# Shaping a minibinder against an aminoglycoside phosphotransferase domain

The target is an aminoglycoside phosphotransferase domain-containing protein from Nocardiopsaceae, and the sequence used here may cover only one domain of it.

Target sequence: MQMSELSMMYALDRLGLSLDGEVRMGFNNVTVSARAVTPEGSPVWVRVSRVPQPPLWPRAHAIKEAQVLVNRVPMPRVIDECEWEQWDDDLEKMGHARALVFEWVDGSPVFPEPTADTAPDVSDVWWRQLRDVHDAITTAEWAGPGRSEKHFARRVTRHLPDAPGLTHIPWVPQHGDFHWANLVSPLTVVDWEGFSLAPAGLDAATLLTYSLSHPPTAERVSTIFSDVLSGDLGRCVQIYACVDVMTAVEAGFHPHLEQPIREHMRFLLS

The binder is a helical miniprotein of 78 residues.

Starting design: LKALEDPSLSRKEKLEALQNYFHRKTLFAVNEIMSEGKKYFEEKGDQEGLQAFSEALTAVYLLLKDVIDDFFNALMKQ

This is the structural model for those sequences.
């Protein structure tokens, strides 16, 4: 039995929950997730992860920090948690583990992968709700950790050395992983581990970037967020999002996005 | 342990289920002991004690993992 499965079983035992489905592996086997049920029979989603400990990973609390939005944005509530020390076979030392229990989210992700390779099967109402959700996140009053302003500026100026308005971009709350696998129909936004202060428009630009392999969907995203993505500031945040997603492409993820992103970058730089 | 009562399982499948059960119970016990000991030493402010405790418990866990595997490997060769 894999250590990841044992970790899930231990978390469920600590939390008084029963497994109700397959244990699913996350990115780089750092995270495991499963459907479980409470003693009352209510479904929950459980996420067990290795939590890197200092020095100074301020975003380690991002999922719990995002809970300030639970009354503004359709998102899973964290309803229980536990932490423990456990041997980590991959690191060959004691590590810090954490389980988070989420209320069950009805529905399915719009796509199983971050990319939109076909038209999303969603209503016009869903699209309007998506815009409202984006705005609720962006306008939230939250003073927490942010992405590096220096790293943002470096990424943009590497491609656009005279980036107009770069120093005037507001830093606002953003989901940070705003792609099609994290948007559910009916609309709920999941996977808040990237929640942080970030350049305004990052979430819209990220969703656009993941839509570039399907031009009609990319056009719909551009239209819904046209004000956010326009002008010198929108151009800067789109460059940043393209570079960020291209990093994943260069690591072997979403290889079909390479050419659409390069074409979009040429457009942004022209 | 319910796998031992399943007549559809082979001897090997039953032994593998029992081996998994031993690993599970061992990890659970070690995790509980680590959690309780961490709480104790942190409440005392005893970082040297915490480190020694953690190292000793880790060594015990790794030994138990090896012993469990050696035991069931020997049984499966029969």
């Amino acid at each position: 039995m894999q250590m990841s499965e044992l970790s899930m079983m231990y978390a469920l035992d600590r939390l008084g929950l029963s497994l109700d489905g397959e244990v699913r592996m996350g990115f780089n086997n750092v995270t495991v997730s499963a459907r479980a049920v409470t003693p009352e029979g209510s479904p929950v989603w459980v996420r067990v992860s290795r939590v890197p400990q200092p020095p100074l990973w301020p975003r380690a609390h991002a999922i719990k920090e995002a809970q300030v939005l639970v009354n503004r944005v359709p998102m899973p509530r964290v309803i229980d948690e536990c932490e423990w020390e456990q041997w980590d076979d991959d690191l060959e030392k004691m590590g810090h583990a954490r389980a988070l229990v989420f209320e069950w989210v009805d529905g399915s992700p719009v796509f199983p992968e971050p990319t939109a390779d076909t038209a999303p099967d969603v209503s016009d109402v869903w699209w309007r709700q998506l815009r409202d959700v984006h705005d609720a996140i962006t306008t939230a009053e939250w003073a927490g950790p942010g992405r590096s302003e220096k790293h943002f500026a470096r990424r943009v100026t590497r491609h656009l050395p005279d980036a107009p308005g770069l120093t005037h971009i507001p830093w606002v709350p953003q989901h940070g992983d705003f792609h099609w696998a994290n948007l559910v129909s009916p609309l709920t936004v999941v996977d808040w581990e990237g929640f942080s202060l970030a350049p305004a428009g990052l979430d819209a630009a990220t969703l656009l970037t993941y839509s570039l392999s399907h031009p009609p969907t990319a056009e719909r995203v551009s239209t819904i967020f046209s004000d956010v993505l326009s002008g010198d500031l929108g151009r800067c945040v789109q460059i940043y999002a393209c570079v960020d997603v291209m990093t994943a492409v260069e690591a072997g993820f979403h290889p079909h996005l390479e050419q659409p992103i390069r074409e979009h970058m040429r457009f942004l730089l022209s | 342990l319910k796998a031992l009562e399943d007549p559809s399982l082979s001897r090997k499948e039953k032994l593998e289920a029992l081996q998994n059960y031993f690993h599970r119970k061992t990890l659970f016990a070690v995790n509980e002991i680590m959690s309780e000991g961490k709480k104790y030493f942190e409440e005392k402010g005893d970082q040297e004690g915490l480190q020694a405790f953690s190292e000793a418990l880790t060594a015990v866990y790794l030994l138990l993992k090896d012993v469990i595997d050696d035991f069931f490997n020997a049984l499966m060769k029969q």

The site on the target has two parts. One is a helix near the N terminus that presents Met3, Leu6, Ser7, Met9, Tyr10, Asp13 and Arg14, with Met1 in a loop just before it. The other is a region of strands carrying Trp84, Glu85, Gln86, Trp87, Met94 and His96, with Asp89 in a loop. At the start, the binder's helix 1 reaches across both parts, while its helix 2 meets Trp87 and Asp89.

All structures and binding effects described here are computed predictions, not measurements. Each trial makes one change to the working design, meaning the best design so far, and is judged against it.

## The contact face of helix 1

In trial 1, p.Arg24Asp is thought to leave the binder far less able to bind the target. The binder's Arg24 rests against the target's Leu6 and Met9, a reminder that arginine has a hydrocarbon stem as well as a charged tip. Aspartate shortens that stem and reverses the charge. The variant cannot be placed on the target with confidence, so there are no new contacts to read, and either difference could matter. Arg24 stays.

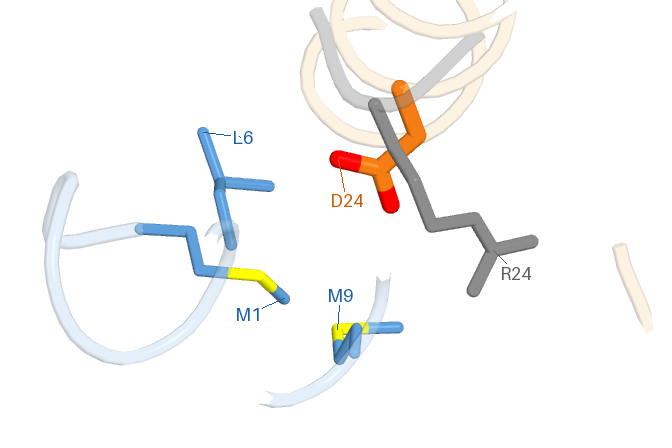
Close-up of p.Arg24Asp laid onto the earlier design's pose near the target's Met1, Leu6 and Met9, with the old side chain in gray, the new one in orange and target residues in blue. Each close-up shows one of several predicted models, with close polar atoms joined by dashes; the text follows the consensus of the predictions, so the two can differ.

Trial 2 brings p.Met34Leu, and the predicted direction of binding is steeply downward. The binder's Met34 lies against Glu85 and Met94 on the target's strands. Leucine is also hydrophobic, but it is branched and has less reach, and the variant yields no reliable pose. One inference is that this spot needs methionine's slender, flexible shape. The change is dropped.

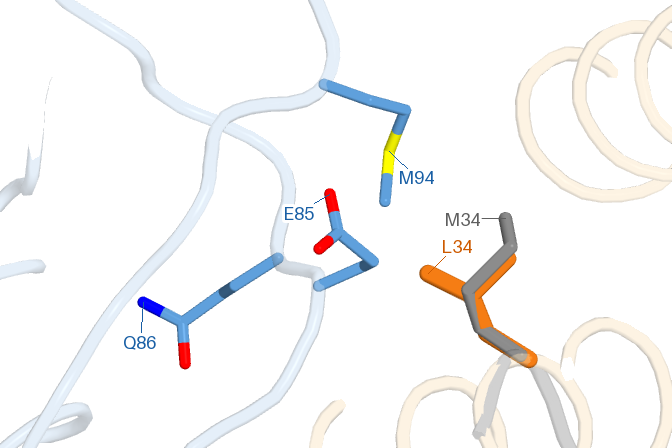
Close-up of p.Met34Leu laid onto the earlier design's pose, with the target's Glu85, Gln86 and Met94.

In trial 3, p.Phe28Tyr likely disfavors complex formation strongly. The ring of the binder's Phe28 sits on the target helix, touching Met9, Tyr10 and Asp13. Tyrosine adds only a hydroxyl group, yet no dependable arrangement of the complex emerges. A hydroxyl at an interface needs both room and a hydrogen-bonding partner, and it may lack one of them here. The working design keeps Phe28.

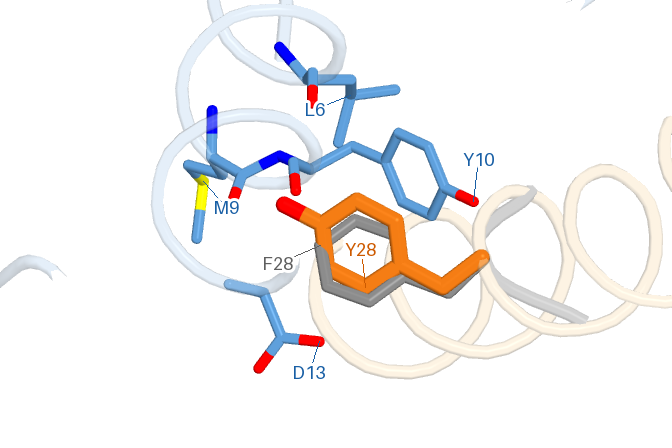
Close-up of p.Phe28Tyr laid onto the earlier design's pose, with the target's Leu6, Met9, Tyr10 and Asp13.

When p.Glu32Gln is modeled in trial 4, the complex is greatly destabilized. The binder's Glu32 leans on the target's Tyr10 and forms a hydrogen bond with it. Glutamine has nearly the same shape, but its neutral amide is a weaker hydrogen-bond acceptor than a carboxylate. The variant's position on the target is uncertain, so the importance of the charge is only an inference. Glu32 is retained.

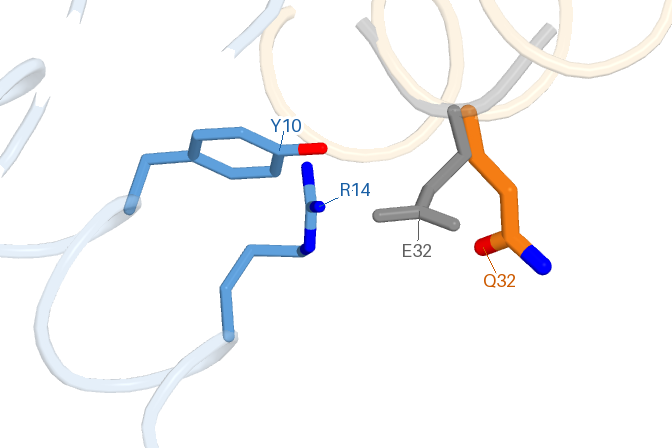
Close-up of p.Glu32Gln laid onto the earlier design's pose, with the target's Tyr10 and Arg14.

The binder of trial 5 carries p.Phe28Ala and is predicted to fall far short of the working design. Alanine removes the ring that covers the target's Met9, Tyr10 and Asp13, leaving only a methyl group, and no trustworthy pose results. Alanine suits helices well, so lost packing is a more plausible cause than a weakened helix. The change is discarded.

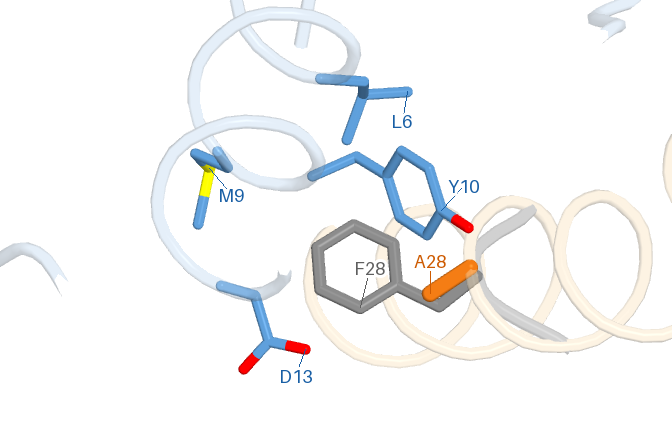
Close-up of p.Phe28Ala laid onto the earlier design's pose, with the target's Leu6, Met9, Tyr10 and Asp13.

In trial 6, p.Phe28His is likely a setback, though a smaller one than tyrosine or alanine at this position. Histidine offers a flat ring to the target's Met9 and Tyr10, but a smaller and more polar one, and again the binder cannot be positioned reliably. Taken together, these variants suggest that the patch prefers a ring that is both sizable and nonpolar. The starting sequence is still the working design.

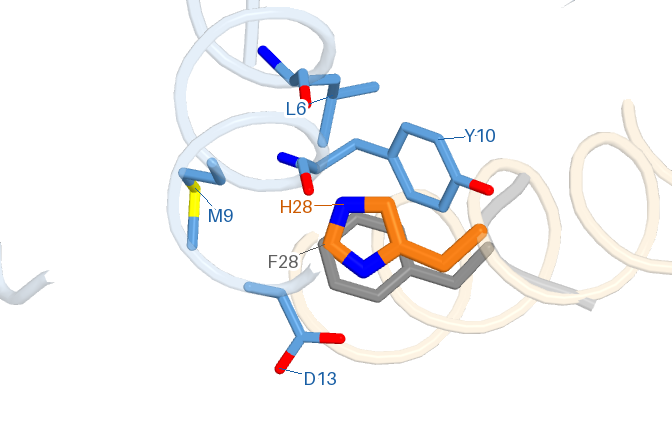
Close-up of p.Phe28His laid onto the earlier design's pose, with the target's Leu6, Met9, Tyr10 and Asp13.

## Helix 2 and the charged residues of helix 1

In trial 7, p.Lys65Arg is thought to make the binder better able to bind the target. The binder's Lys65 forms a salt bridge with Asp89 in the target's loop, and Arg65 forms the same bridge, so the contacts alone do not explain the gain. Arginine's flat guanidinium group can meet a carboxylate with more hydrogen bonds than lysine's amine, which may make for a better pairing. Arg65 enters the working design.

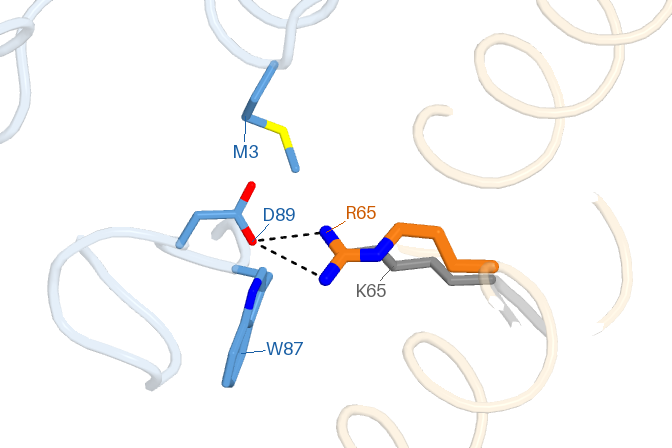
Close-up of p.Lys65Arg, with the target's Met3, Trp87 and Asp89.

Trial 8 introduces p.Glu32Trp, and predicted binding moves sharply downward. A large aromatic group could in principle stack on the target's Tyr10, but the model settles on no credible pose. Tryptophan and glutamine differ widely in size, and both give up the carboxylate with which the binder's Glu32 hydrogen-bonds to Tyr10. That shared loss is the simplest reading of both results. Glu32 stays.

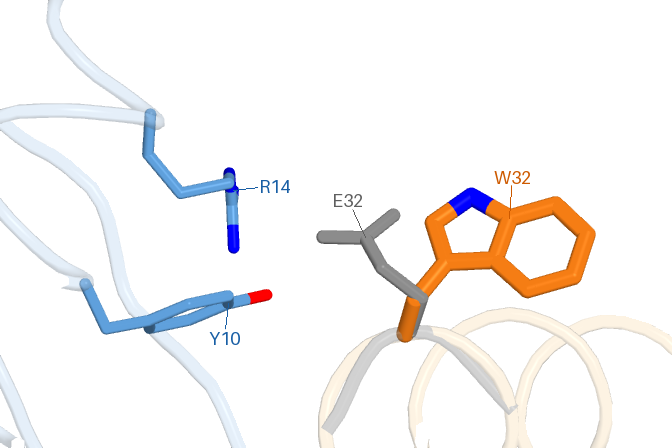
Close-up of p.Glu32Trp laid onto the earlier design's pose, with the target's Tyr10 and Arg14.

In trial 9, p.Leu62Trp likely works heavily against complex formation. The binder's Leu62 packs against the target's Trp87, together with its helix 2 neighbors Thr58 and Tyr61. With tryptophan in its place, the bound arrangement becomes uncertain. A bulky, rigid indole may crowd a space that leucine already fills adequately. The change is not kept.

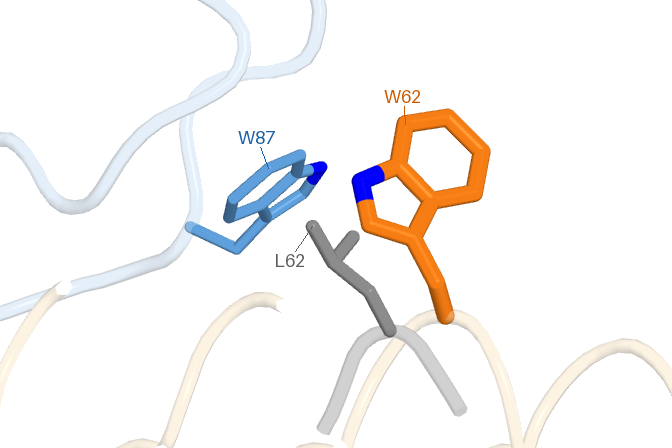
Close-up of p.Leu62Trp, with the target's Trp87.

When p.Leu64Gly is modeled in trial 10, the stability of the complex is essentially unaffected. Neither leucine nor glycine at this binder position makes lasting contact with the target, which fits the neutral result. Elsewhere, the binder's Glu32 stops packing against the target's Tyr10, at no evident cost. Glycine generally weakens helices, so tolerance in a binding prediction is no reason to adopt it. Leu64 remains.

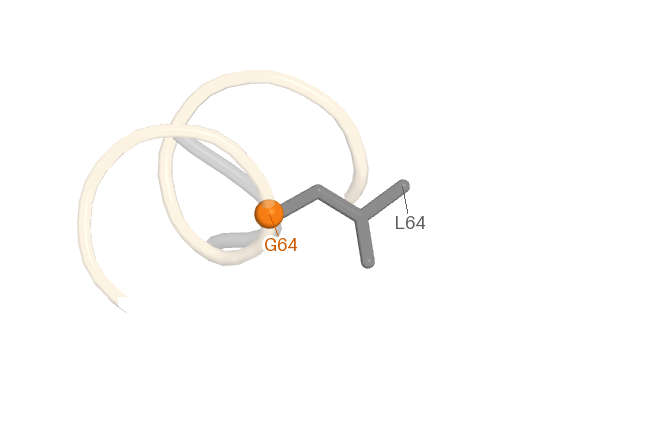
Close-up of p.Leu64Gly, with no target residue near enough to be drawn.

Carrying p.Arg24Glu, the binder of trial 11 is expected to perform far below the working design. Glutamate has a longer stem than aspartate to offer the target's Leu6 and Met9, yet it too leaves the pose unresolved. A little extra length is therefore not enough. Both acids replace a positive charge with a negative one, which may be unwelcome beside a target helix that carries Asp13. Arg24 is kept.

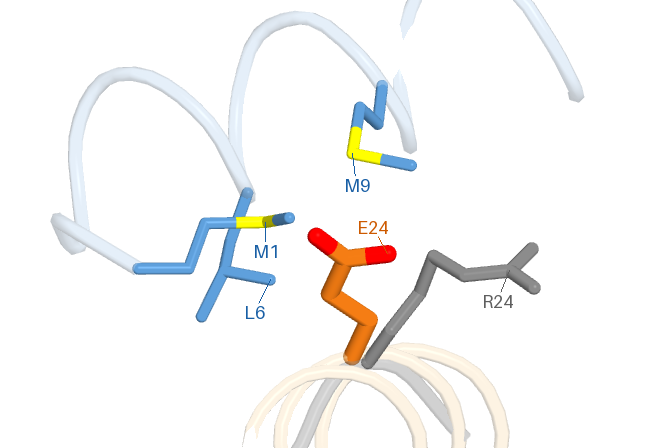
Close-up of p.Arg24Glu laid onto the earlier design's pose, with the target's Met1, Leu6 and Met9.

In trial 12, p.Thr58Ser is likely an improvement. Serine keeps threonine's hydroxyl, sheds its methyl group and still touches the target's Trp87. Next door, the binder's Leu57 now packs against the target's Met94, while Glu32 gives up its packing on Tyr10 but keeps the hydrogen bond. The smaller, unbranched side chain may let helix 2 settle more comfortably against the target's strands. Ser58 joins Arg65 in the working design.

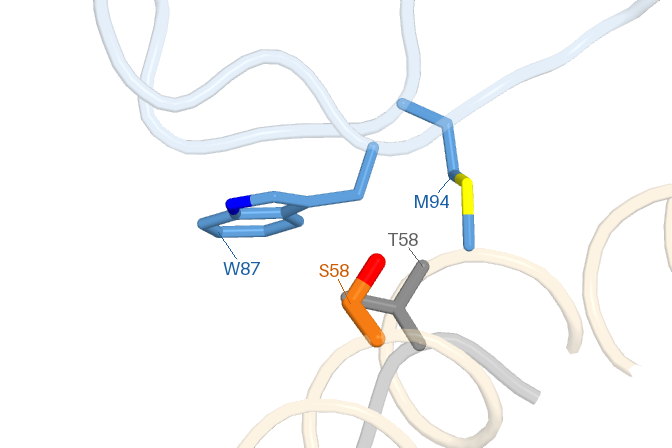
Close-up of p.Thr58Ser, with the target's Trp87 and Met94.

## Along the target's helix and strands

In trial 13, p.Arg24Leu is thought to leave the binder much less able to bind the target. In the current working design, the binder's Arg24 touches only the target's Met9, whereas Leu24 touches both Leu6 and Met9. Elsewhere on the binder, Asn20 gains a hydrogen bond to the backbone of the target's Met1, Val30 meets Met94 and Ser58 meets Lys93, while Leu57 loses Met94.

These mostly added contacts do not account for so large a predicted drop. Leucine, aspartate and glutamate all lack arginine's reach and positive charge, so one or both of those features probably matter. Arg24 stays.

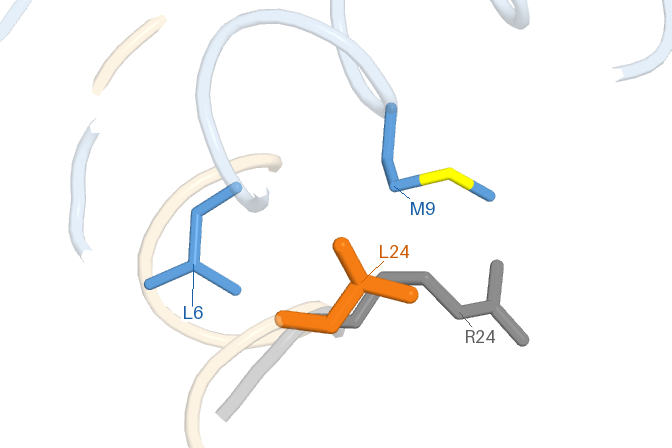
Close-up of p.Arg24Leu, with the target's Leu6 and Met9.

Trial 14 makes the change p.Ser54Asn, and the predicted trend in binding is downward. The binder's Ser54 only grazes the target's Met94, whereas Asn54 packs against it and hydrogen-bonds to its backbone. The binder's Val30 also reaches Met94, Ser58 reaches Lys93, and Ser35 hydrogen-bonds to the backbone of the target's Glu85.

In exchange, the binder's Leu27 loses the target's Gln86, and Leu57 loses Met94. The larger side chain may shift the binder enough to trade useful packing for less valuable contacts. A new hydrogen bond need not be a net gain, because its partners must first give up their bonds to water. Ser54 is retained.

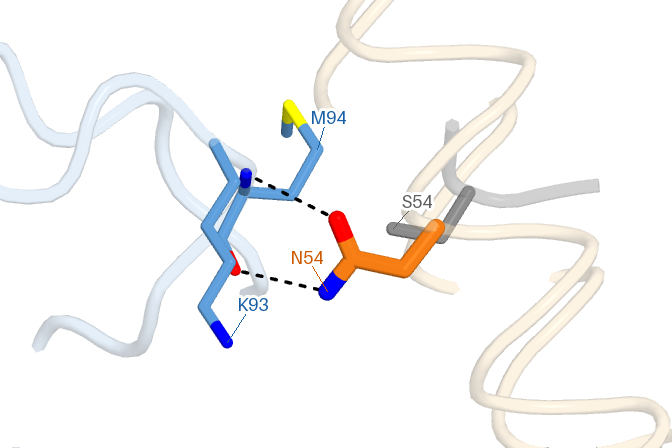
Close-up of p.Ser54Asn, with the target's Lys93 and Met94.

In trial 15, p.Leu27Phe likely favors complex formation. The binder's Leu27 sits between the two parts of the site, touching Met3 and Leu6 on the target helix and Gln86 on a strand. Phe27 keeps all of these and extends to Ser7 and Tyr10. The binder's Asn31 loses its hydrogen bond to Gln86 but still packs there. The broader ring appears to fill this junction well enough to outweigh that loss, and Phe27 is carried forward with Ser58 and Arg65.

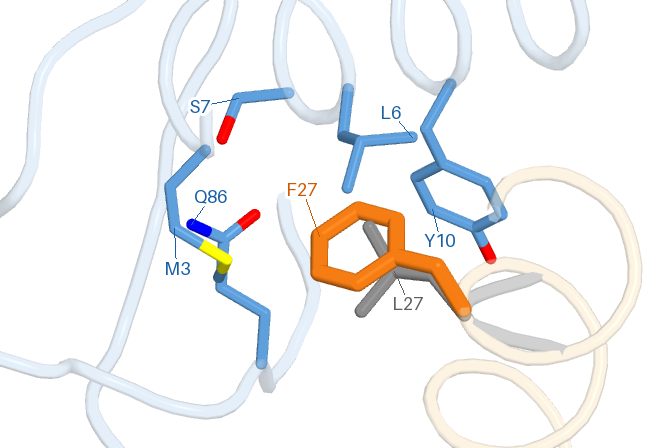
Close-up of p.Leu27Phe, with the target's Met3, Leu6, Ser7, Tyr10 and Gln86.

When p.Lys38Pro is modeled in trial 16, the complex is destabilized. The binder's Lys38 lies against the target's Glu85 and forms a salt bridge with it, whereas Pro38 has no consistent contact with the target. Proline also lacks the backbone NH that a helix uses for hydrogen bonding, so it may distort helix 1. This trial cannot separate the two effects. Lys38 stays.

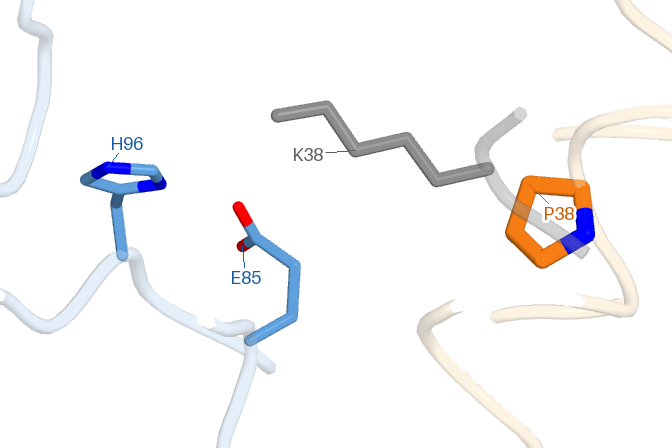
Close-up of p.Lys38Pro, with the target's Glu85 and His96.

With p.Phe28Trp, the binder of trial 17 is predicted to underperform the working design. Trp28 keeps phenylalanine's contacts with the target's Met9, Tyr10 and Asp13 and adds a hydrogen bond to Asp13, while the binder's Arg24 regains the target's Leu6. The contacts thus offer no explanation for the decline. Every replacement tried here either removes the ring or alters its size and adds a polar group, which suggests a close fit to phenylalanine itself. Phe28 is kept.

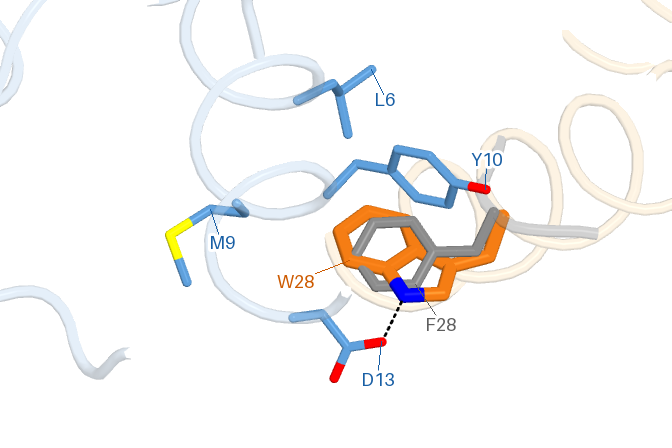
Close-up of p.Phe28Trp, with the target's Leu6, Met9, Tyr10 and Asp13.

## The interface as a whole

The best design overall is the one from trial 15, carrying p.Leu27Phe + p.Thr58Ser + p.Lys65Arg. It is predicted to bind far better than the starting design, and its interface is modeled with confidence.

Final design: LKALEDPSLSRKEKLEALQNYFHRKTFFAVNEIMSEGKKYFEEKGDQEGLQAFSEALSAVYLLLRDVIDDFFNALMKQ

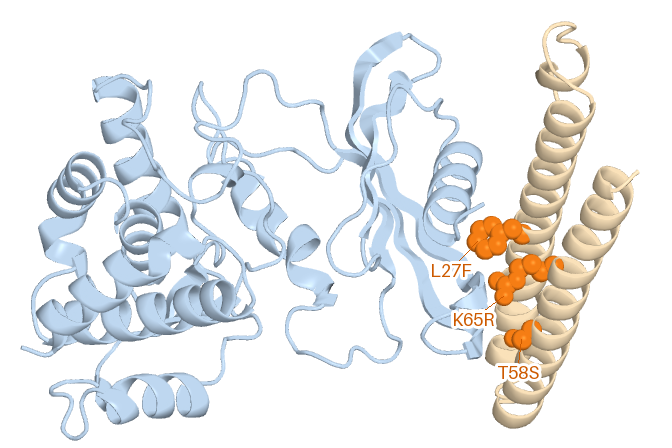
The whole final complex, with the target in pale blue, the binder in pale orange and the side chains that differ from the start as orange spheres.

Against the target helix, the predictions favor phenylalanine at binder positions 27 and 28. The first bridges the target's Met3, Leu6, Ser7 and Tyr10 to Gln86, and the second covers Met9, Tyr10 and Asp13. Flanking them, the binder does best with a long, positive arginine at 24, over the target's Met9, and a glutamate at 32 to hydrogen-bond with Tyr10. The binder's Asn20, Asn31, Leu57 and Tyr61 also contact the target, but no trial tests alternatives to them.

Against the strands and loop, the predictions favor a flexible methionine at binder position 34, a small serine at 54 and at 58, and a moderately sized leucine at 62 beside the target's Trp87. They also favor positive partners for the target's acidic residues, with lysine at 38 for Glu85 and arginine at 65 for Asp89.

The changes to avoid, by these predictions, are acids or leucine at binder position 24, smaller or more polar substitutes for Phe28, and loss of the carboxylate at 32. Leucine at 34, proline at 38 and extra bulk at 54 or 62 are also disfavored. What the models favor on this target is a close match of shape and charge, and added contacts alone do not ensure better predicted binding.